User: The target is a RanBP2-type domain-containing protein from Fusarium. The site mixes acidic and basic side chains with exposed hydrophobic ones, so a binder has to cover greasy patches while accommodating both kinds of charge. How can an 89-residue minibinder manage that?

The target sequence is: MPKPAPTTTIRDDHKYWKCKQSFVGGRTCNEKNEMSEKQCPSCGSKRDVEDEALDVYMRKIGTLFKTDTTNGTEWWHHGPSPVDPLNDLSAIK

The starting binder is: SILERLLALRGMNYEERRETLFDVEFEINSRVATGRGHIRQMLIVTLTNFGASKEEIQRALDRNDEIKDAIGDSIDRIFDILEEVVLSQ

A model of the two together, with the target as the first chain:
């Protein structure tokens, strides 16, 4: 199955993001923020490439692939939605 | 490595080539984003230590964002060319 292309559409389960801004010395921010905050309140970094898309349970569901200055456009690469183990049983047998 | 993957492009099918180009583009965009953050840190620390006003610091941060945006536009145009050549056969 082909890998989906990055998209500007924010998926319904994409509720939060993790700031992955790295700093001189090797520290990474890792603060988790609501999608309405385009600038991390902990470190001040604007949302940028490598930042992670998170669902309501703070599970990684994607990664910011590219940003564009015009209108603040962001292209996200979303992976499959995480499922709990009981939902996976429906695909067996 | 990225270079080994690029050297192997000719032997890949269309979807493998497309995914390889996406991976390389992501890697480059990631390094640009890291650089922007490091420059931001340097600007704040250095300009504050030399007594710059908040307005002067903000202007420097805005210029850093402008430069990052220009680099991003150049990367986009480069990958448009690469896609045209590599994916068109």
């Amino acid at each position: 199955m082909p890998k989906p292309a990055p998209t500007t559409t924010i998926r319904d389960d994409h509720k939060y993001w993790k700031c992955k801004q790295s700093f001189v010395g090797g520290r990474t921010c890792n603060e988790k923020n609501e999608m309405s905050e385009k600038q991390c309140p902990s470190c001040g970094s604007k949302r940028d490439v490598e930042d992670e898309a998170l669902d309501v349970y703070m599970r990684k569901i994607g990664t910011l692939f590219k940003t564009d200055t015009t209108n603040g456009t962001e292209w996200w690469h979303h992976g499959p939605s995480p499922v709990d183990p009981l939902n996976d049983l429906s695909a067996i047998k | 490595s990225i270079l080994e993957r690029l050297l192997a492009l000719r032997g890949m099918n269309y979807e493998e080539r497309r995914e390889t180009l996406f991976d390389v583009e992501f890697e480059i965009n990631s390094r640009v984003a890291t650089g922007r953050g490091h420059i931001r840190q340097m600007l704040i620390v250095t300009l504050t230590n030399f007594g710059a006003s908040k307005e002067e610091i903000q202007r420097a941060l805005d210029r850093n964002d402008e430069i990052k945006d220009a680099i991003g536009d150049s990367i986009d145009r480069i990958f448009d060319i690469l896609e045209e050549v590599v994916l068109s056969q």

Reply: It starts with its second helix lying across target Phe23, Val49 and Phe65, and its third helix facing charged and polar residues nearby. All structures and outcomes here are computed rather than measured, so experiments might show something different.

User: Binder Lys68 forms a salt bridge with target Asp48 and a hydrogen bond with Thr67. Would Lys68Ala bind better or worse than the starting design?

Reply: Far worse, by prediction. The mutant cannot be placed reliably on the target. A methyl group can make neither interaction, which suggests that the lysine helps anchor the third helix.

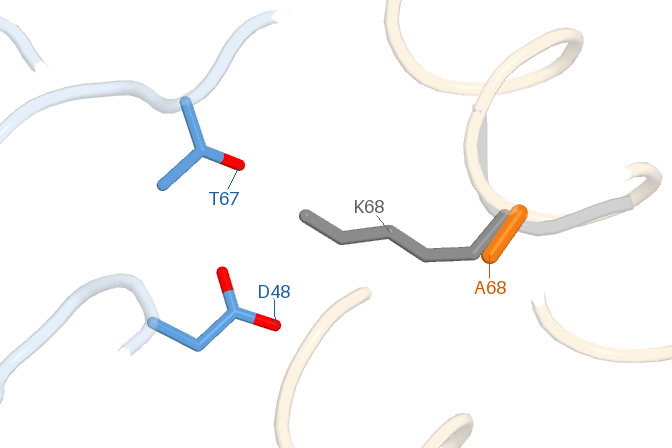
Lys68Ala is overlaid on the earlier pose, with the old side chain gray, the new one orange, and target Asp48 and Thr67 blue. Here and below, any dashes link polar atoms that lie close in one sampled model; the text counts only contacts that most of the models share.

User: Binder Arg36 also pairs with target Asp48, while resting against the like-charged Lys46. Does Arg36Asp hold onto the target as well as before?

Reply: No, it is predicted to hold on far less well, with no dependable binding arrangement. Reversing the charge probably turns attraction to Asp48 into repulsion.

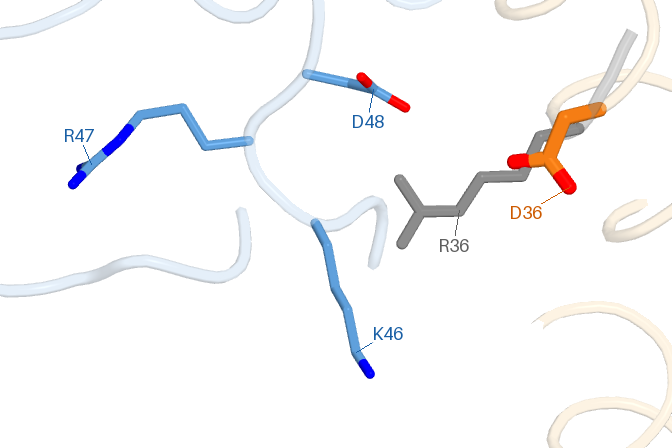
Arg36Asp is overlaid on the earlier pose beside target Lys46, Arg47 and Asp48.

User: Back at binder Lys68, with its links to target Asp48 and Thr67, can Lys68Phe be regarded as beneficial?

Reply: No, it is predicted to be severely detrimental, and the binder's placement is again uncertain. Since both a small and a large nonpolar residue fail, the lysine's charged tip seems to be what matters.

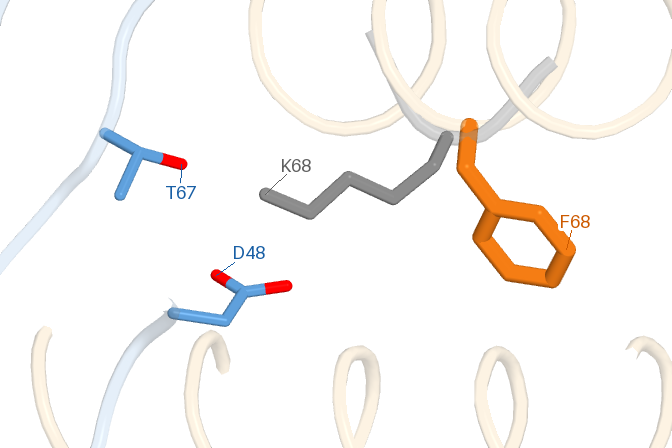
Lys68Phe is overlaid on the earlier pose beside target Asp48 and Thr67.

User: Suppose Arg36Gln puts a neutral amide in place of the binder arginine that pairs with target Asp48. Is that an upgrade?

Reply: No, a predicted downgrade, so the starting design stays. Gln36 finds no lasting partner. Binder Gln41 gains a hydrogen bond to the backbone of target Ser22, but binder Lys68 loses its bond to Thr67. The missing salt bridge is the likely cost in this setting.

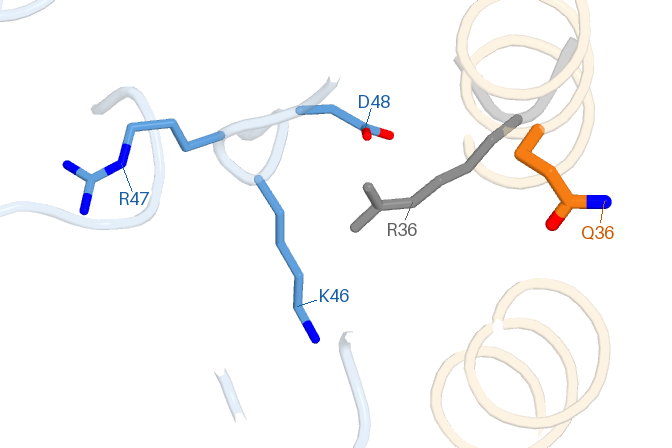
Arg36Gln is shown with target Lys46, Arg47 and Asp48.

User: Binder Ala33, on the second helix, sits against target Asp48 and Val49. With Ala33Arg, is binding tightened or loosened?

Reply: Tightened, according to the prediction, and this becomes the best design so far. Arg33 keeps that packing, hydrogen-bonds to target Ser45 and the backbones of Asp48 and Val49, and forms a salt bridge with Asp51. Elsewhere, binder Lys68 gains contact with target Thr69, while binder Asn29 loses its bond to the Phe65 backbone. Arginine's reach and multiple hydrogen-bond donors appear to suit this oxygen-rich patch.

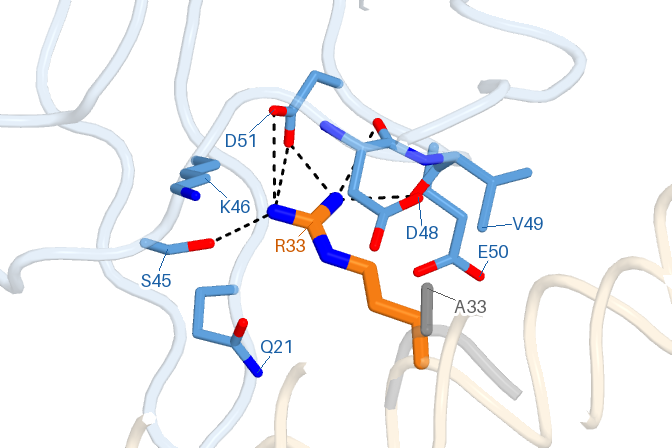
Ala33Arg is shown with target residues including Ser45, Asp48, Val49 and Asp51.

User: In that design, binder Arg18 on the second helix only grazes target Ala5. True or false: Arg18Phe would favor binding.

Reply: False; it is expected to disfavor binding. Phe18 makes no stable contact, and binder Arg33 and Lys68 lose their packing against target Val49 and Thr69, respectively. The local contacts do not readily explain the decline.

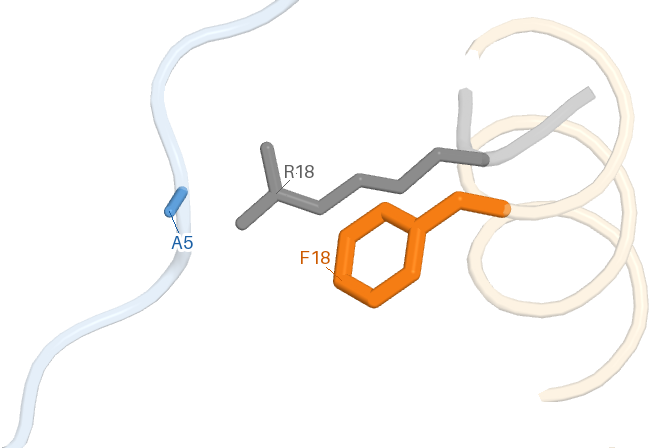
Arg18Phe is shown with target Ala5.

User: Binder Asp76, on the third helix, has a salt bridge to target Lys66. Would Asp76Asn bind better or worse than the best design so far?

Reply: Better, as modelled, so it is carried forward with Ala33Arg. Asn76 trades the salt bridge for a hydrogen bond to the backbone of target Thr67. Binder Lys68 loses its contacts with target Thr67 and Thr69, and binder Asp69 loses a hydrogen bond to Thr69. The gain may arise because an amide can donate a hydrogen bond and brings no negative charge near target Asp68.

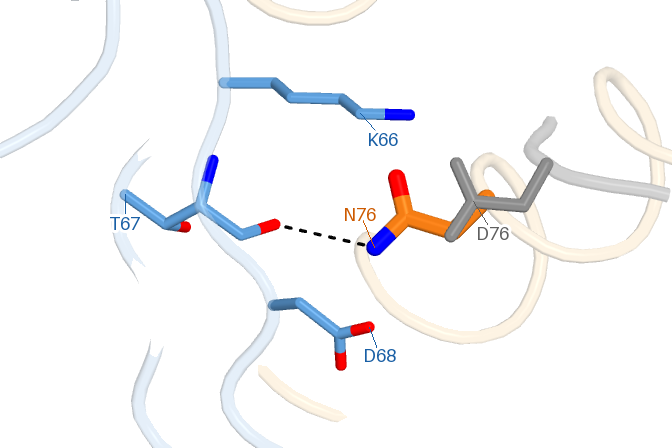
Asp76Asn is shown with target Lys66, Thr67 and Asp68.

User: Binder Asp69, on the same helix, lies against target Thr69. Does Asp69Leu still hold on as well?

Reply: No, its predicted hold is weaker. Leu69 touches the same threonine, so the contacts offer little explanation. Perhaps these polar surroundings suit a hydrophobic side chain poorly.

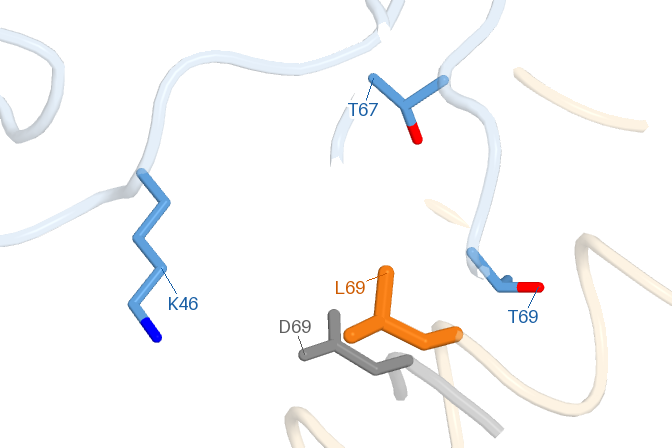
Asp69Leu is shown with target Lys46, Thr67 and Thr69.

User: Binder Arg36 now only brushes target Gln21, Ser45 and Lys46. Can Arg36Gln be considered beneficial in this background?

Reply: No, it is computed to be inconsequential, and Arg36 stays. Gln36 just skims target Gln21. The same mutation hurts the starting design, but here it has no salt bridge to remove, possibly because binder Arg33 now engages that region. A mutation's effect can depend on its neighbors.

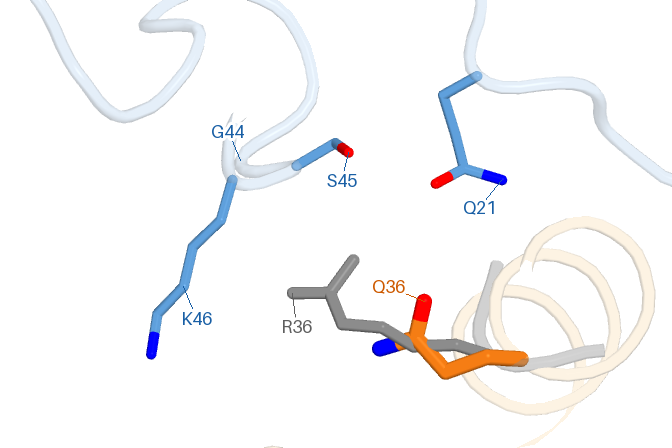
Arg36Gln is shown with target Gln21, Gly44, Ser45 and Lys46.

User: Binder Arg33 now bonds to target Gln21 as well as Ser45, Asp51 and the backbones of Asp48 and Val49. Would swapping in Arg33His be an upgrade?

Reply: No, a large downgrade in predicted binding. His33 still bonds to Gln21 and touches Asp48 and Val49, but loses the bonds to their backbones, to Ser45 and to Asp51. A new salt bridge from binder Asp69 to target Lys46 does not compensate. Histidine, shorter and mostly neutral, probably cannot span the network.

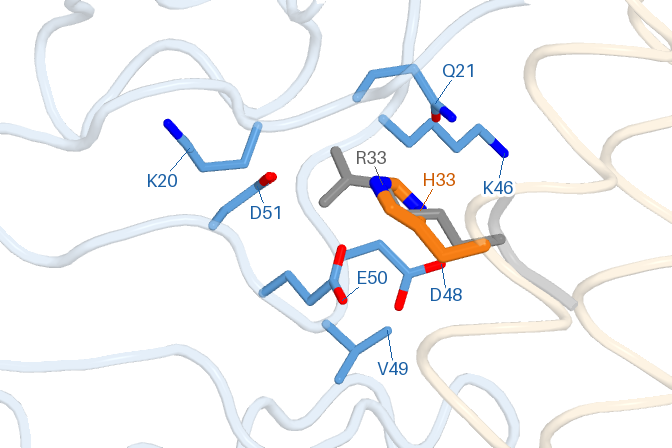
Arg33His is shown with target residues including Gln21, Asp48, Val49 and Asp51.

User: Arg33Glu reverses the charge of that same binder residue, the partner of target Asp51. Is binding tightened or loosened?

Reply: Greatly loosened, by the look of the prediction. The binder adopts a different pose, where Glu33 pairs with target Arg59 and lies against the like-charged Asp84. The acidic patch around target Asp48 and Asp51 presumably repels glutamate. Arg33 stays.

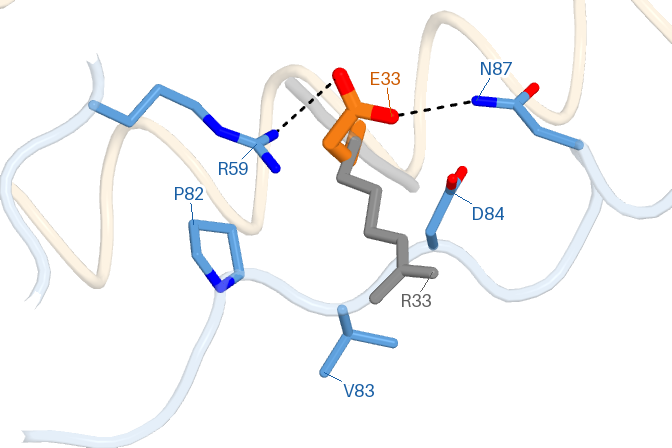
Arg33Glu is shown with the old binder overlaid on the new pose, near target Arg59, Pro82, Val83, Asp84 and Asn87.

User: Binder Asp65, on the third helix, hardly reaches target Lys46. True or false: Asp65Gln would favor binding.

Reply: True, in the prediction, and it joins the best design so far. Gln65 settles against Lys46, and binder His38 gains a hydrogen bond to the backbone of target Phe23. The longer side chain may reach the lysine more easily while staying polar.

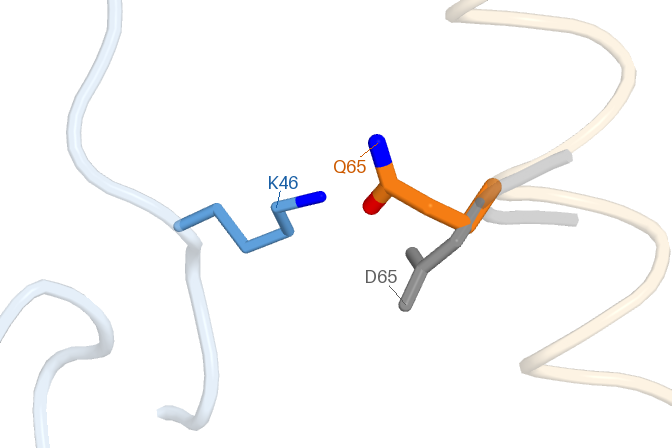
Asp65Gln is shown with target Lys46.

User: Binder Glu19, on the second helix, leans on target Lys3. Would Glu19Ile bind better or worse?

Reply: Neither; predicted binding is about the same, so Glu19 stays. Ile19 also leans on Lys3, and binder Arg18 gains a bond to that lysine's backbone. The contact apparently does not need a negative charge.

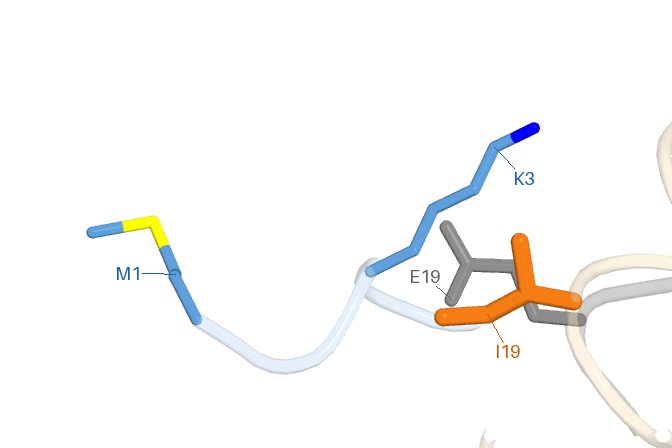
Glu19Ile is shown with target Met1 and Lys3.

User: Binder Glu83, on the third helix, has no regular partner on the target. Does Glu83Arg hold on as well as before?

Reply: Yes, about as well by prediction, though it is not kept. Arg83 brings positive charge near target Lys66, while binder Glu19, Asp73 and Asn76 gain contacts with target Pro2, Thr70 and Lys66, respectively. These effects may cancel, or may all be small.

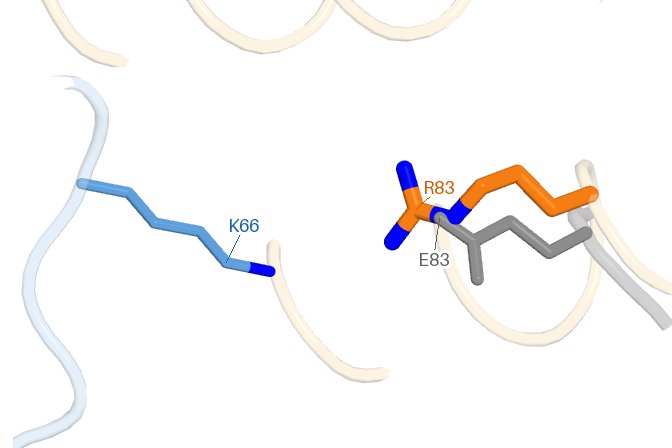
Glu83Arg is shown with target Lys66.

User: Binder Glu25, on the second helix, touches target Phe65 and forms a salt bridge with Lys66. Can Glu25Gln be counted as beneficial?

Reply: No, it is modelled as detrimental. Gln25 keeps the Phe65 contact but loses the salt bridge. The third helix gains contacts, while binder Arg33 loses packing against target Val49, and binder Thr34 and His38 lose hydrogen bonds to target Ser22 and Phe23. Since glutamine has nearly the same shape, the charge is probably what counts.

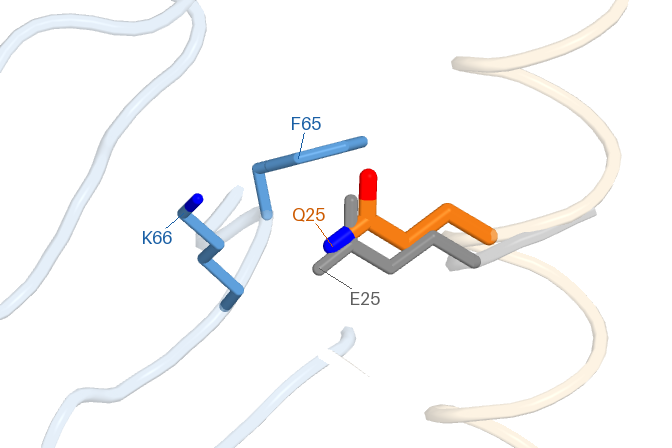
Glu25Gln is shown with target Phe65 and Lys66.

User: Binder Gln65 rests against target Lys46. Suppose Gln65Trp goes in. Is that an upgrade?

Reply: No, a computed downgrade. Trp65 still meets Lys46, but binder Thr34 and His38 lose their bonds to target Ser22 and Phe23. The bulky ring may nudge the binder away from that loop.

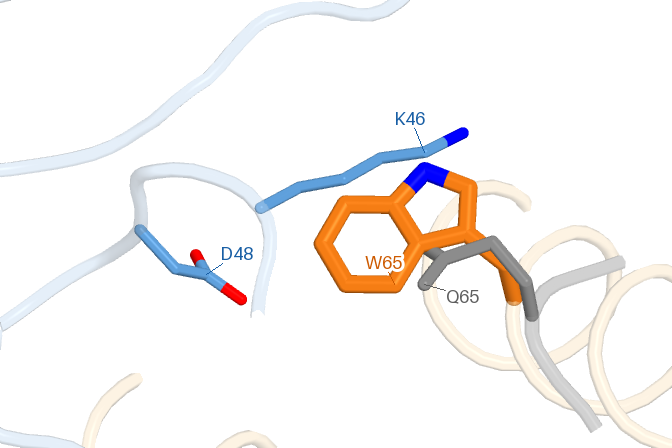
Gln65Trp is shown with target Lys46 and Asp48.

User: Which design comes out best overall?

Reply: The one carrying Ala33Arg, Asp65Gln and Asp76Asn. It is predicted to bind far better than the start, with a confidently modelled interface.

Its sequence is: SILERLLALRGMNYEERRETLFDVEFEINSRVRTGRGHIRQMLIVTLTNFGASKEEIQRALDRNQEIKDAIGDSINRIFDILEEVVLSQ

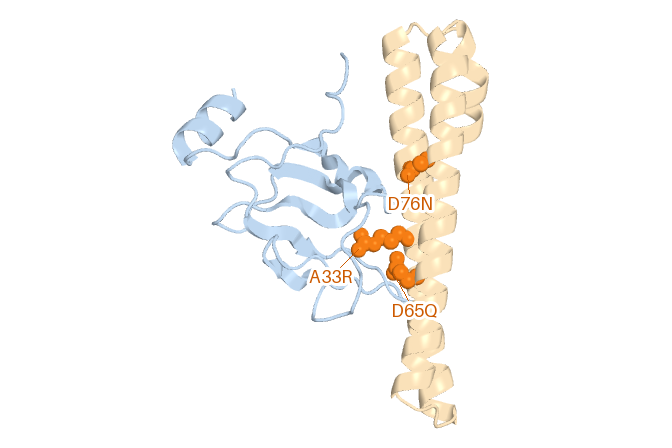
The final complex shows the target in pale blue and the binder in pale orange, with the side chains changed by Ala33Arg, Asp65Gln and Asp76Asn as orange spheres.

User: What does this target want from a binder?

Reply: The predictions favor long, positive side chains at its acidic patch: binder Arg33 for target Asp51 and the nearby backbone, and binder Lys68 for Asp48. They also favor an acid at binder position 25, facing target Lys66, and neutral amides at 65 and 76, facing Lys46 and the Thr67 backbone. In the modelled complex, binder Phe22 and Phe26 cover target Phe65, and binder His38 and Gln41 cover Phe23 and Val24, although no mutation tests those positions.

Binder positions 19 and 83 tolerate the changes tried, and position 36 accepts glutamine in a design carrying Arg33 and Asn76. The predictions argue against acids at 33 or 36, histidine at 33, nonpolar replacements for Lys68, and bulky hydrophobic residues at 18, 65 or 69.